A phenylalanine, flanked by a lysine and a proline, sits in a short loop between helices of the target, a stress-response A/B barrel domain-containing protein from Nyssaceae. The binder is a nanobody of 118 residues. All structures and effects on binding described here are computed predictions, presumably reasonable, and none has been measured.

Target sequence: MGKFRSITLIKLKEGDREEECVRMLEEQAKAKGLVIKSIEIEIGEDKITPEPLRHGFTHILMITFHTKEDFVAYRCDPKNAKFPSALSKSIEDLLIFNYEAVEL

Starting nanobody: EVQLVESGGGLVQPGGSLRLSCAASGYTVSDLVMGWYRQAPGKGREFVAAISLSGSTNYADSVKGRFTISRDNSKNTVYLQMNSLRAEDTAVYYCAAFEFTLIYKTYWGQGTQVTVSS

Here is the predicted structure of the unmutated complex.
């Protein structure tokens, strides 16, 4: 059974709020994951790849759903609502990619 | 809740110019990925242009070099400057906003008609 994954690459603004922004993002992901028990959520920082190759993106949020239907249910649920404005002000850019995984 | 209202459509001759506006309320446009889509009669809605949170822009190949998306944060408004208009640009143009909610949520405007004809 192929999993469905949602990937968000995050370009954080440089500044003294980077650690706070990551902490807030982790708290939001954890809170939403607890509401939807079938979600696996991971956050990572790319400390290895040279900036030109990662196009300035610094962090990745990966959400794994058991099925595409679970992703659609999560996306359409009005309770998965607001993103704190303080956190969005720390984000310079986003790139979002959603896919059904093919296991090799 | 984000609400989007487009304006600036109309009838224009080939080679002419128009500027579309999308006024947003309920959210700050600089906190959203904003875009323009269009739908010609009998066709699906297609991507035209987008502006990211950082201000980076992206265009459909059919409009590159002719259309420019821009943002005015003081007016909470996004623009589409359309130059060198062609008959194939005739469509209803929709403003779209994409809110990050750990995945995303999409908001649409009601659309504004652009007609390019002699």
């Amino acid at each position: 059974m192929g999993k469905f994954r949602s990937i968000t690459l995050i370009k954080l603004k440089e500044g003294d709020r980077e650690e706070e922004c990551v902490r807030m993002l982790e708290e939001q992901a954890k809170a939403k994951g607890l509401v939807i028990k079938s979600i696996e959520i991971e956050i990572g920082e790319d400390k290895i790849t040279p900036e030109p190759l990662r196009h300035g993106f610094t962090h990745i949020l990966m959400i794994t759903f058991h099925t595409k239907e679970d992703f659609v249910a999560y996306r359409c649920d009005p309770k998965n609502a607001k993103f704190p404005s303080a956190l969005s002000k720390s984000i310079e850019d986003l790139l979002i990619f959603n896919y059904e995984a093919v296991e090799l | 809740e984000v609400q989007l209202v487009e304006s600036g459509g109309g009838l224009v001759q080939p080679g002419g110019s128009l500027r579309l506006s999308c006024a947003a309320s309920g959210y700050t446009v600089s906190d959203l990925v904003m875009g323009w889509y269009r739908q010609a009669p009998g066709k699906g809605r297609e991507f035209v242009a987008a502006i990211s949170l950082s201000g980076s822009t992206n265009y459909a190949d059919s409009v590159k070099g002719r259309f420019t998306i821009s943002r005015d944060n003081s007016k909470n408004t996004v623009y589409l400057q359309m130059n060198s208009l062609r008959a194939e640009d005739t469509a209803v143009y929709y403003c779209a906003a994409f809110e990050f909610t750990l995945i995303y949520k999409t908001y649409w405007g009601q659309g504004t008609q652009v007609t390019v004809s002699s």

Residues are numbered sequentially along each chain, without an antibody numbering scheme. Substitutions are always in the nanobody and lie in its binding loops, CDR1, CDR2 and CDR3. Each mutant is made from, and compared with, the best design so far, called the template. The first template is the starting nanobody, which cannot be placed reliably on the target.

Changing leucine 53 to glutamate in CDR2 and tyrosine 104 to aspartate in CDR3 yields a binder predicted to grip the target less firmly than the template. Both substitutions trade a largely nonpolar side chain for an acid. The binding mode remains uncertain, so neither can be singled out, and the pair is discarded.

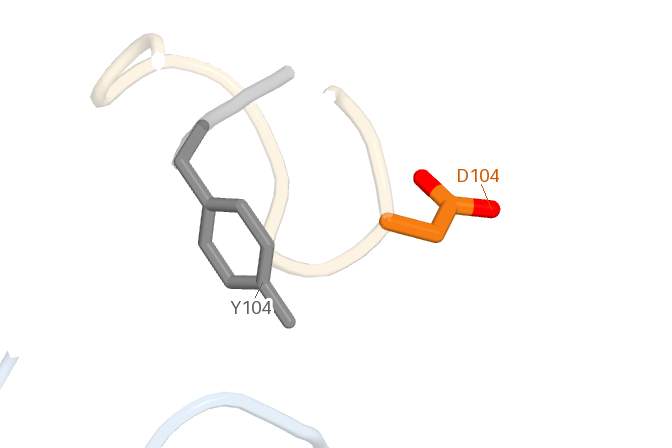
Tyrosine 104 to aspartate, with the old binder laid onto the new pose, the old side chain gray and the new one orange; target residues, blue in close-ups, are too distant to be drawn here. In every panel, a dashed line is a polar contact in that particular model; the description keeps to bonds found in a majority of the models.

In the computational screen, tyrosine 104 to phenylalanine alone is predicted to weaken binding. This CDR3 substitution keeps the ring and removes only its hydroxyl. No dependable contacts are available to explain the loss, and the tyrosine stays.

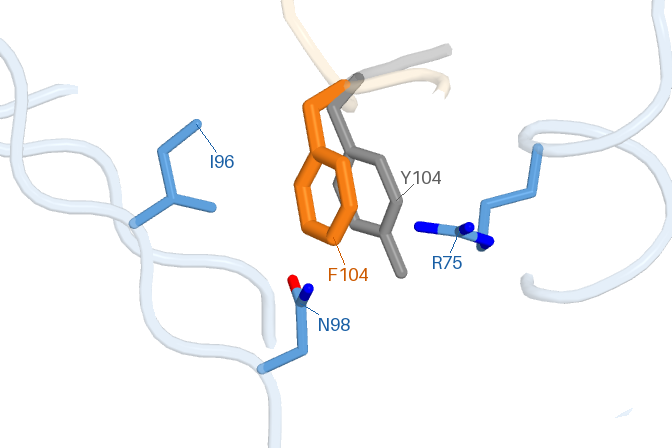
Tyrosine 104 to phenylalanine, with target Arg75, Ile96 and Asn98.

The mutant containing serine 54 to histidine in CDR2 and isoleucine 103 to methionine in CDR3 is expected to bind more loosely. One substitution adds a bulky polar ring, and the other replaces a branched side chain with a longer, flexible one. Neither finds a defined place on the target, and both are dropped.

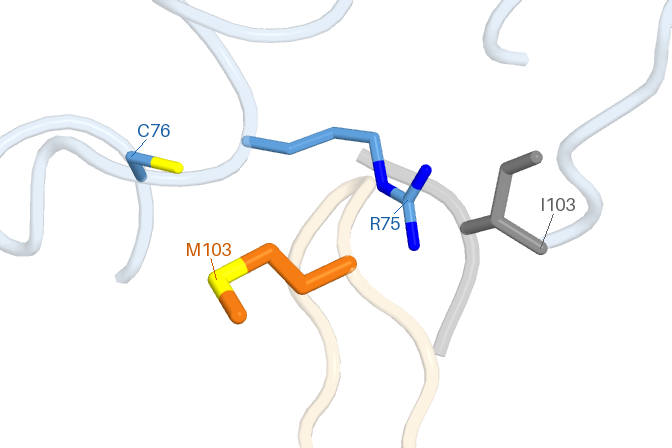
Isoleucine 103 to methionine, with target Arg75 and Cys76 and the old binder laid onto the new pose.

Changing threonine 101 to arginine gives a weaker predicted grip. A long, positively charged side chain replaces a compact polar one in CDR3, but the complex is too uncertain to show why this is unfavorable. The threonine is retained.

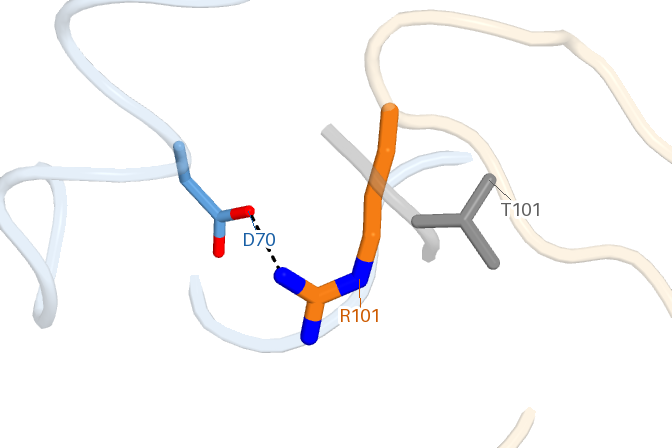
Threonine 101 to arginine, with target Asp70 and the old binder laid onto the new pose.

Leucine 102 to serine, also in CDR3, is predicted to weaken binding. Serine offers much less nonpolar surface to bury, a possible cause that cannot be checked without a settled binding mode. The template is unchanged.

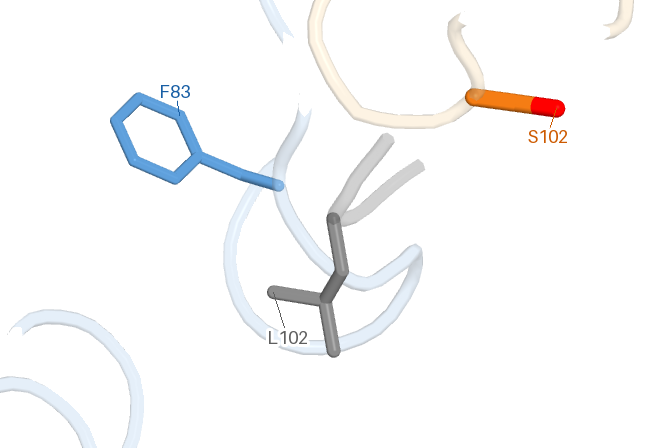
Leucine 102 to serine, with target Phe83 and the old binder laid onto the new pose.

The sequence combining serine 54 to threonine with leucine 102 to proline binds more loosely in the model. Threonine adds a methyl group in CDR2, while proline shortens the reach of the CDR3 side chain and constrains its backbone. The placement is again unreliable, their effects cannot be separated, and neither is kept.

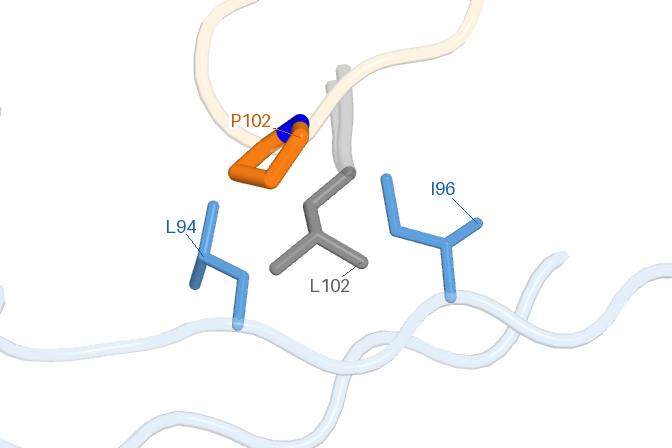
Leucine 102 to proline, with target Leu94 and Ile96 and the old binder laid onto the new pose.

Aspartate 31 to threonine in CDR1, together with phenylalanine 100 to valine in CDR3, yields a binder expected to hold the target less firmly. The pair removes a negative charge and a large aromatic ring. No trustworthy interface emerges to show which matters, and the mutant is set aside.

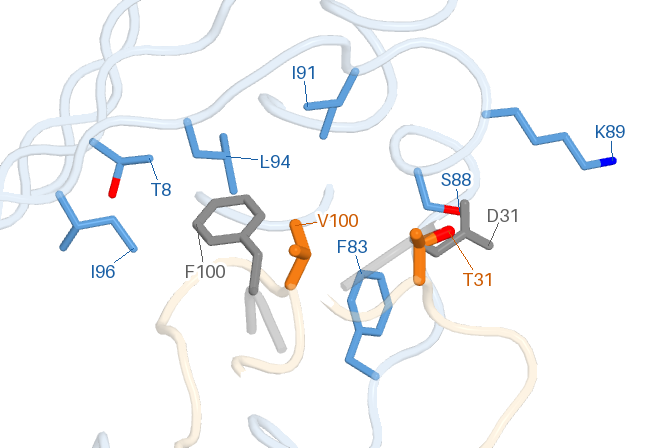
Phenylalanine 100 to valine and aspartate 31 to threonine, with target residues including Thr8, Phe83, Lys89 and Leu94.

In the screen, tyrosine 27 to leucine with aspartate 31 to serine is predicted to weaken binding. CDR1 loses an aromatic ring and an acid, and the nanobody still has no well-defined position. The starting sequence remains the template.

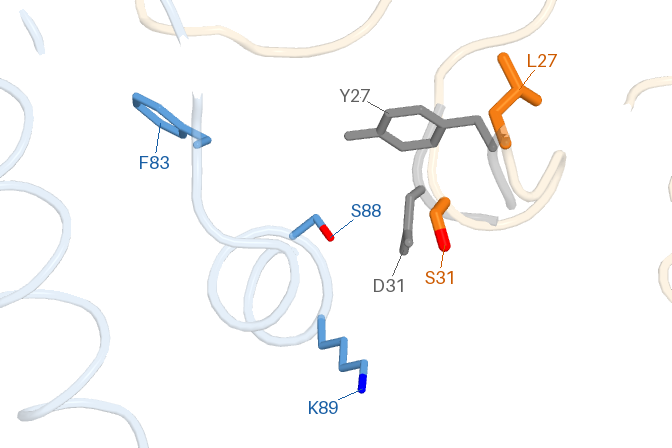
Aspartate 31 to serine and tyrosine 27 to leucine, with target Phe83, Ser88 and Lys89.

The mutant containing isoleucine 103 to valine is predicted to bind more tightly. Where the isoleucine had no assignable partners, the valine nestles against target Phe65, on a strand, and Phe71, Tyr74 and Arg75, on a helix. This largely aromatic pocket suits a nonpolar side chain. Valine is one carbon smaller than isoleucine, which suggests that space is limited, a reading compatible with the earlier methionine mutant. This sequence becomes the template.

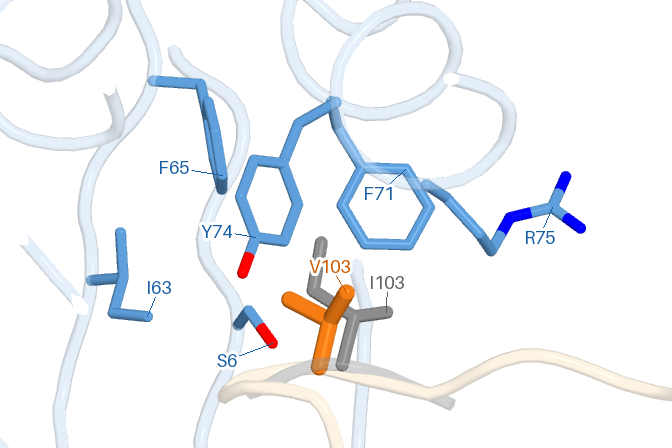
Isoleucine 103 to valine, with target residues including Phe65, Phe71, Tyr74 and Arg75.

Changing serine 52 to asparagine yields a binder that, in the model, grips about as firmly as the template. Both side chains only graze target Asp93. This CDR2 position seems to lie at the margin of the interface, where either small polar group serves, and the serine is kept.

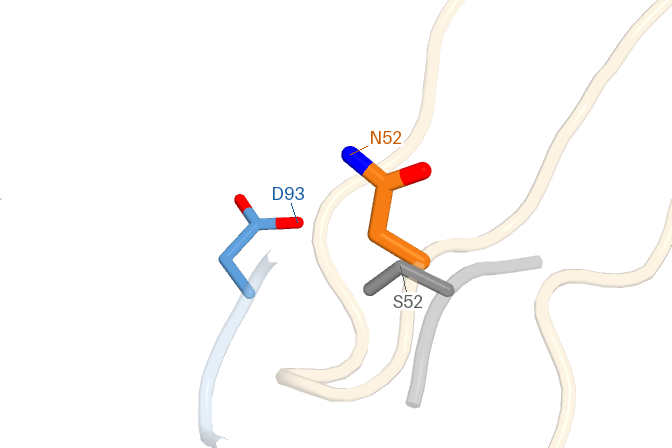
Serine 52 to asparagine, with target Asp93.

Lysine 105 to phenylalanine is predicted to strengthen binding greatly. The CDR3 lysine rests only against target Ala81, whereas the ring also covers Cys76, Asp77 and Pro78, where a helix runs into a loop. A broad, flat side chain plausibly buries more of this surface than a flexible, charged one. Elsewhere, binder Tyr27 comes to lie against target Lys82 and binder Glu99 gains a hydrogen bond to that lysine's backbone, although binder Phe100 loses contact with target Phe83. The substitution is carried forward.

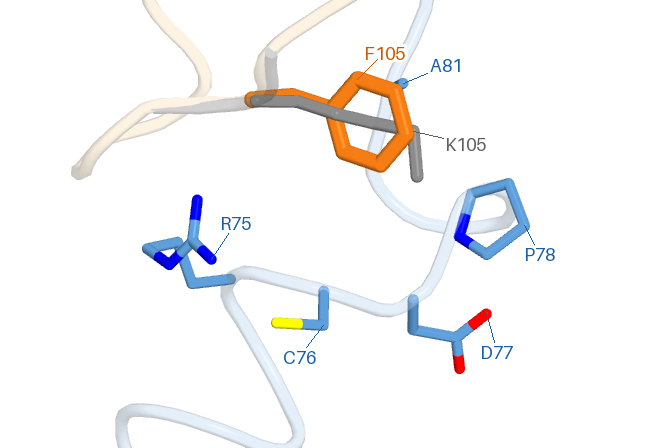
Lysine 105 to phenylalanine, with target Arg75, Cys76, Asp77, Pro78 and Ala81.

The sequence containing tyrosine 107 to phenylalanine is expected to bind far more loosely. The CDR3 tyrosine merely brushes target Ala81 and Lys82, and the phenylalanine brushes Ala81 alone, too small a difference to explain the result. However, binder Tyr27 and Glu99 both lose their hold on target Lys82, including the hydrogen bond, while binder Leu102 gains contact with target Lys32. The hydroxyl may therefore help to position neighboring binder residues. The tyrosine is retained.

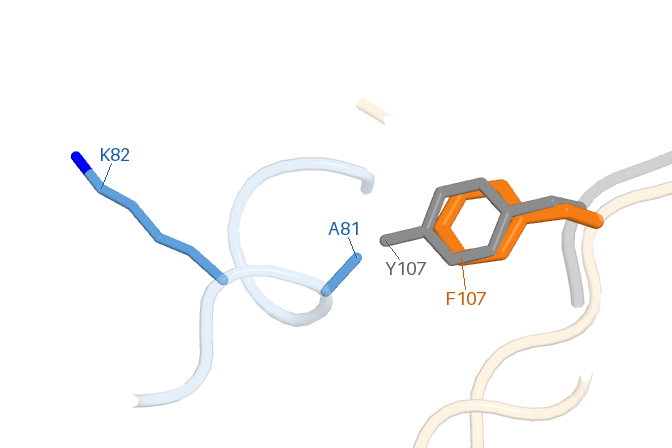
Tyrosine 107 to phenylalanine, with target Ala81 and Lys82.

Changing glutamate 99 to isoleucine and phenylalanine 105 to leucine, both in CDR3, gives a less firm predicted grip. The glutamate lies against target Ala81 and Lys82 and hydrogen bonds to the backbone of Lys82 and Phe83, whereas the isoleucine makes no lasting contact. The leucine reaches target Arg75 and Ala81 but uncovers Cys76, Asp77 and Pro78. Binder Tyr27 also leaves target Lys82, and new contacts from binder Phe100 and Thr101 apparently do not compensate. Either substitution could be responsible, and neither is kept.

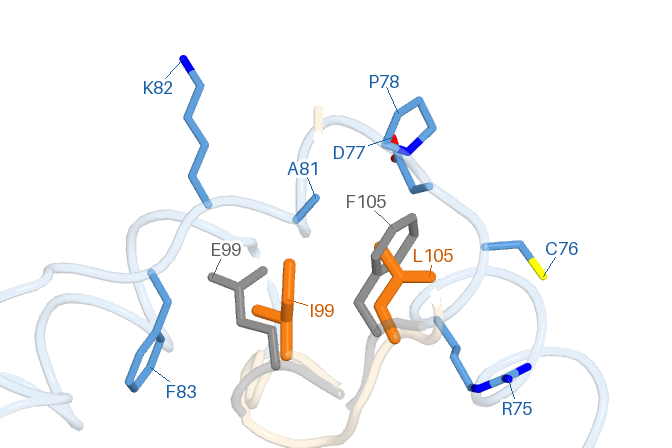
Phenylalanine 105 to leucine and glutamate 99 to isoleucine, with target residues including Cys76, Pro78, Ala81, Lys82 and Phe83.

In the screen, serine 54 to aspartate is predicted to weaken binding. The CDR2 serine sits against target Glu92, and the aspartate brings a negative charge close to both Glu92 and Asp93. Repulsion is the likely cost of this particular replacement. Binder Tyr27 and Glu99 also lose packing against target Lys82, as does binder Asp31 against target Ser88. The serine stays.

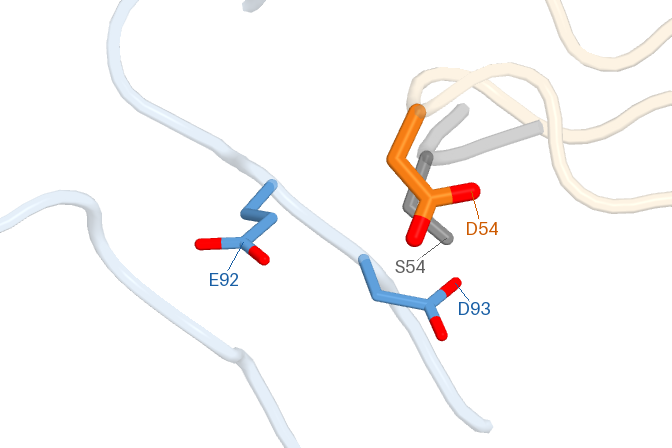
Serine 54 to aspartate, with target Glu92 and Asp93.

The mutant containing aspartate 31 to tyrosine in CDR1 and glutamate 99 to leucine in CDR3 binds more tightly in the model. The aspartate touches target Ser88 and forms a salt bridge with Lys89; the tyrosine gives up that bridge and lies along the helix across Ser85, Ser88 and Lys89. The leucine keeps the glutamate's packing against target Ala81 and Lys82 without its hydrogen bonds.

The surrounding contacts also shift. Binder Tyr27 leaves target Lys82 and hydrogen bonds to Ser88, and binder Ser54 hydrogen bonds to target Asp93. Binder Phe100 exchanges target Leu25 for Phe83, which binder Thr101 releases. Broader packing and the new hydrogen bonds may outweigh the lost polar interactions, but neither substitution can be credited alone. Both enter the template.

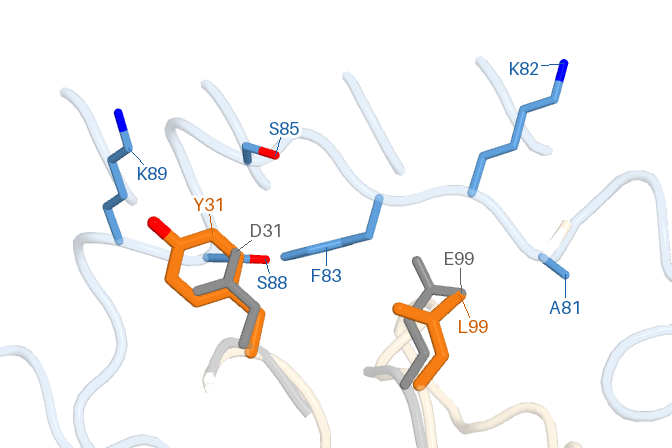
Aspartate 31 to tyrosine and glutamate 99 to leucine, with target Ala81, Lys82, Phe83, Ser85, Ser88 and Lys89.

Changing tyrosine 31 to valine yields a binder predicted to grip far less firmly. The valine maintains none of the ring's contacts with target Ser85, Ser88 and Lys89. Binder Tyr27 loses its hydrogen bond to target Ser88, and binder Leu53 comes away from target Asp93 and Leu94, despite new contacts from binder Leu32, Thr101 and Leu102. Nonpolar character alone seems insufficient here, since valine can neither span the helix like tyrosine nor pair with the lysine like aspartate. The tyrosine is kept.

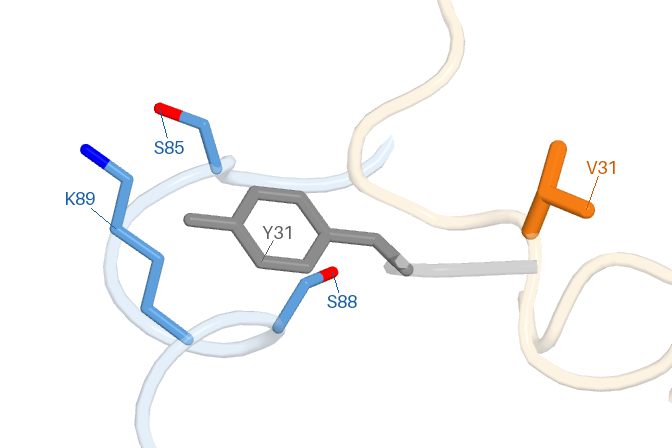
Tyrosine 31 to valine, with target Ser85, Ser88 and Lys89.

Phenylalanine 105 to leucine, made on its own, is predicted to weaken binding greatly. The leucine again touches target Arg75 and Ala81 but misses Cys76, Asp77 and Pro78. Binder Leu99 loses target Ala81 and Lys82, and a new hydrogen bond from the backbone of binder Tyr104 to target Arg75 does not make up the difference. As neither lysine nor leucine covers this patch, the breadth of the ring appears to matter. The template is unchanged.

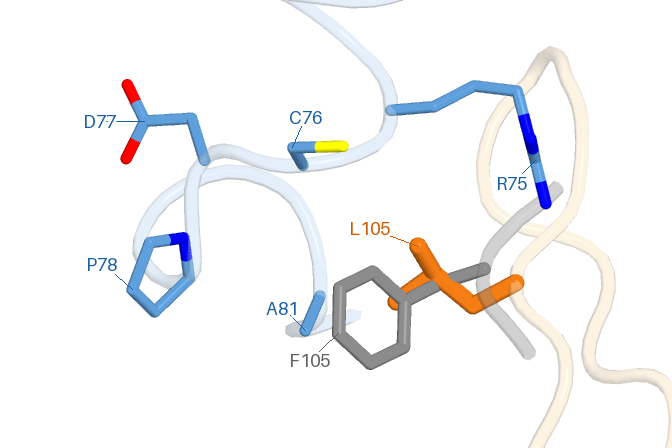
Phenylalanine 105 to leucine, with target Arg75, Cys76, Asp77, Pro78 and Ala81.

The best design overall carries aspartate 31 to tyrosine, glutamate 99 to leucine, isoleucine 103 to valine and lysine 105 to phenylalanine. It is predicted to bind far more strongly than the starting nanobody, through a confidently modelled interface.

Final nanobody: EVQLVESGGGLVQPGGSLRLSCAASGYTVSYLVMGWYRQAPGKGREFVAAISLSGSTNYADSVKGRFTISRDNSKNTVYLQMNSLRAEDTAVYYCAAFLFTLVYFTYWGQGTQVTVSS

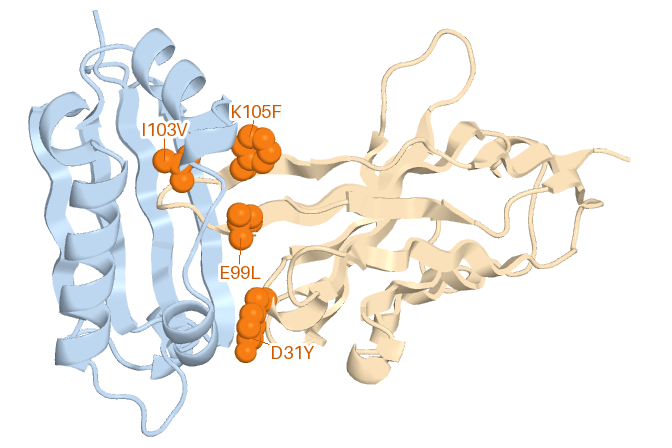
The final complex, with the target pale blue, the binder pale orange and the side chains that differ from the start as orange spheres.

For this target, the predictions favor a largely nonpolar CDR3. Binder position 103 prefers a compact valine in the pocket of target Phe65, Phe71, Tyr74 and Arg75, and position 105 an aromatic ring over target Cys76 to Pro78 and Ala81. Binder Phe100 lies among target Thr8, Leu61, Phe83, Ile91 and Leu94, and binder Leu102 meets target Gln28, Ala29, Leu34 and Leu61. Binder Tyr104 rests against target Arg75 and Ile96, binder Leu99 against target Ala81 and Lys82, and the backbone of binder Thr101 hydrogen bonds to target Tyr74.

In CDR1, the model favors tyrosine at position 31 along the target helix bearing Ser85, Ser88 and Lys89, with binder Tyr27 hydrogen bonding to target Ser88 and the Phe83 backbone. In CDR2, binder Leu53 lies along target Glu92 to Leu94, and position 54 suits a small, neutral serine that hydrogen bonds to target Asp93 and, backbone to backbone, to Glu92. The predictions disfavor an acid at binder position 54, a short aliphatic side chain at 31, replacement of the ring at 105, and removal of the hydroxyl at 107, even though that tyrosine hardly contacts the target.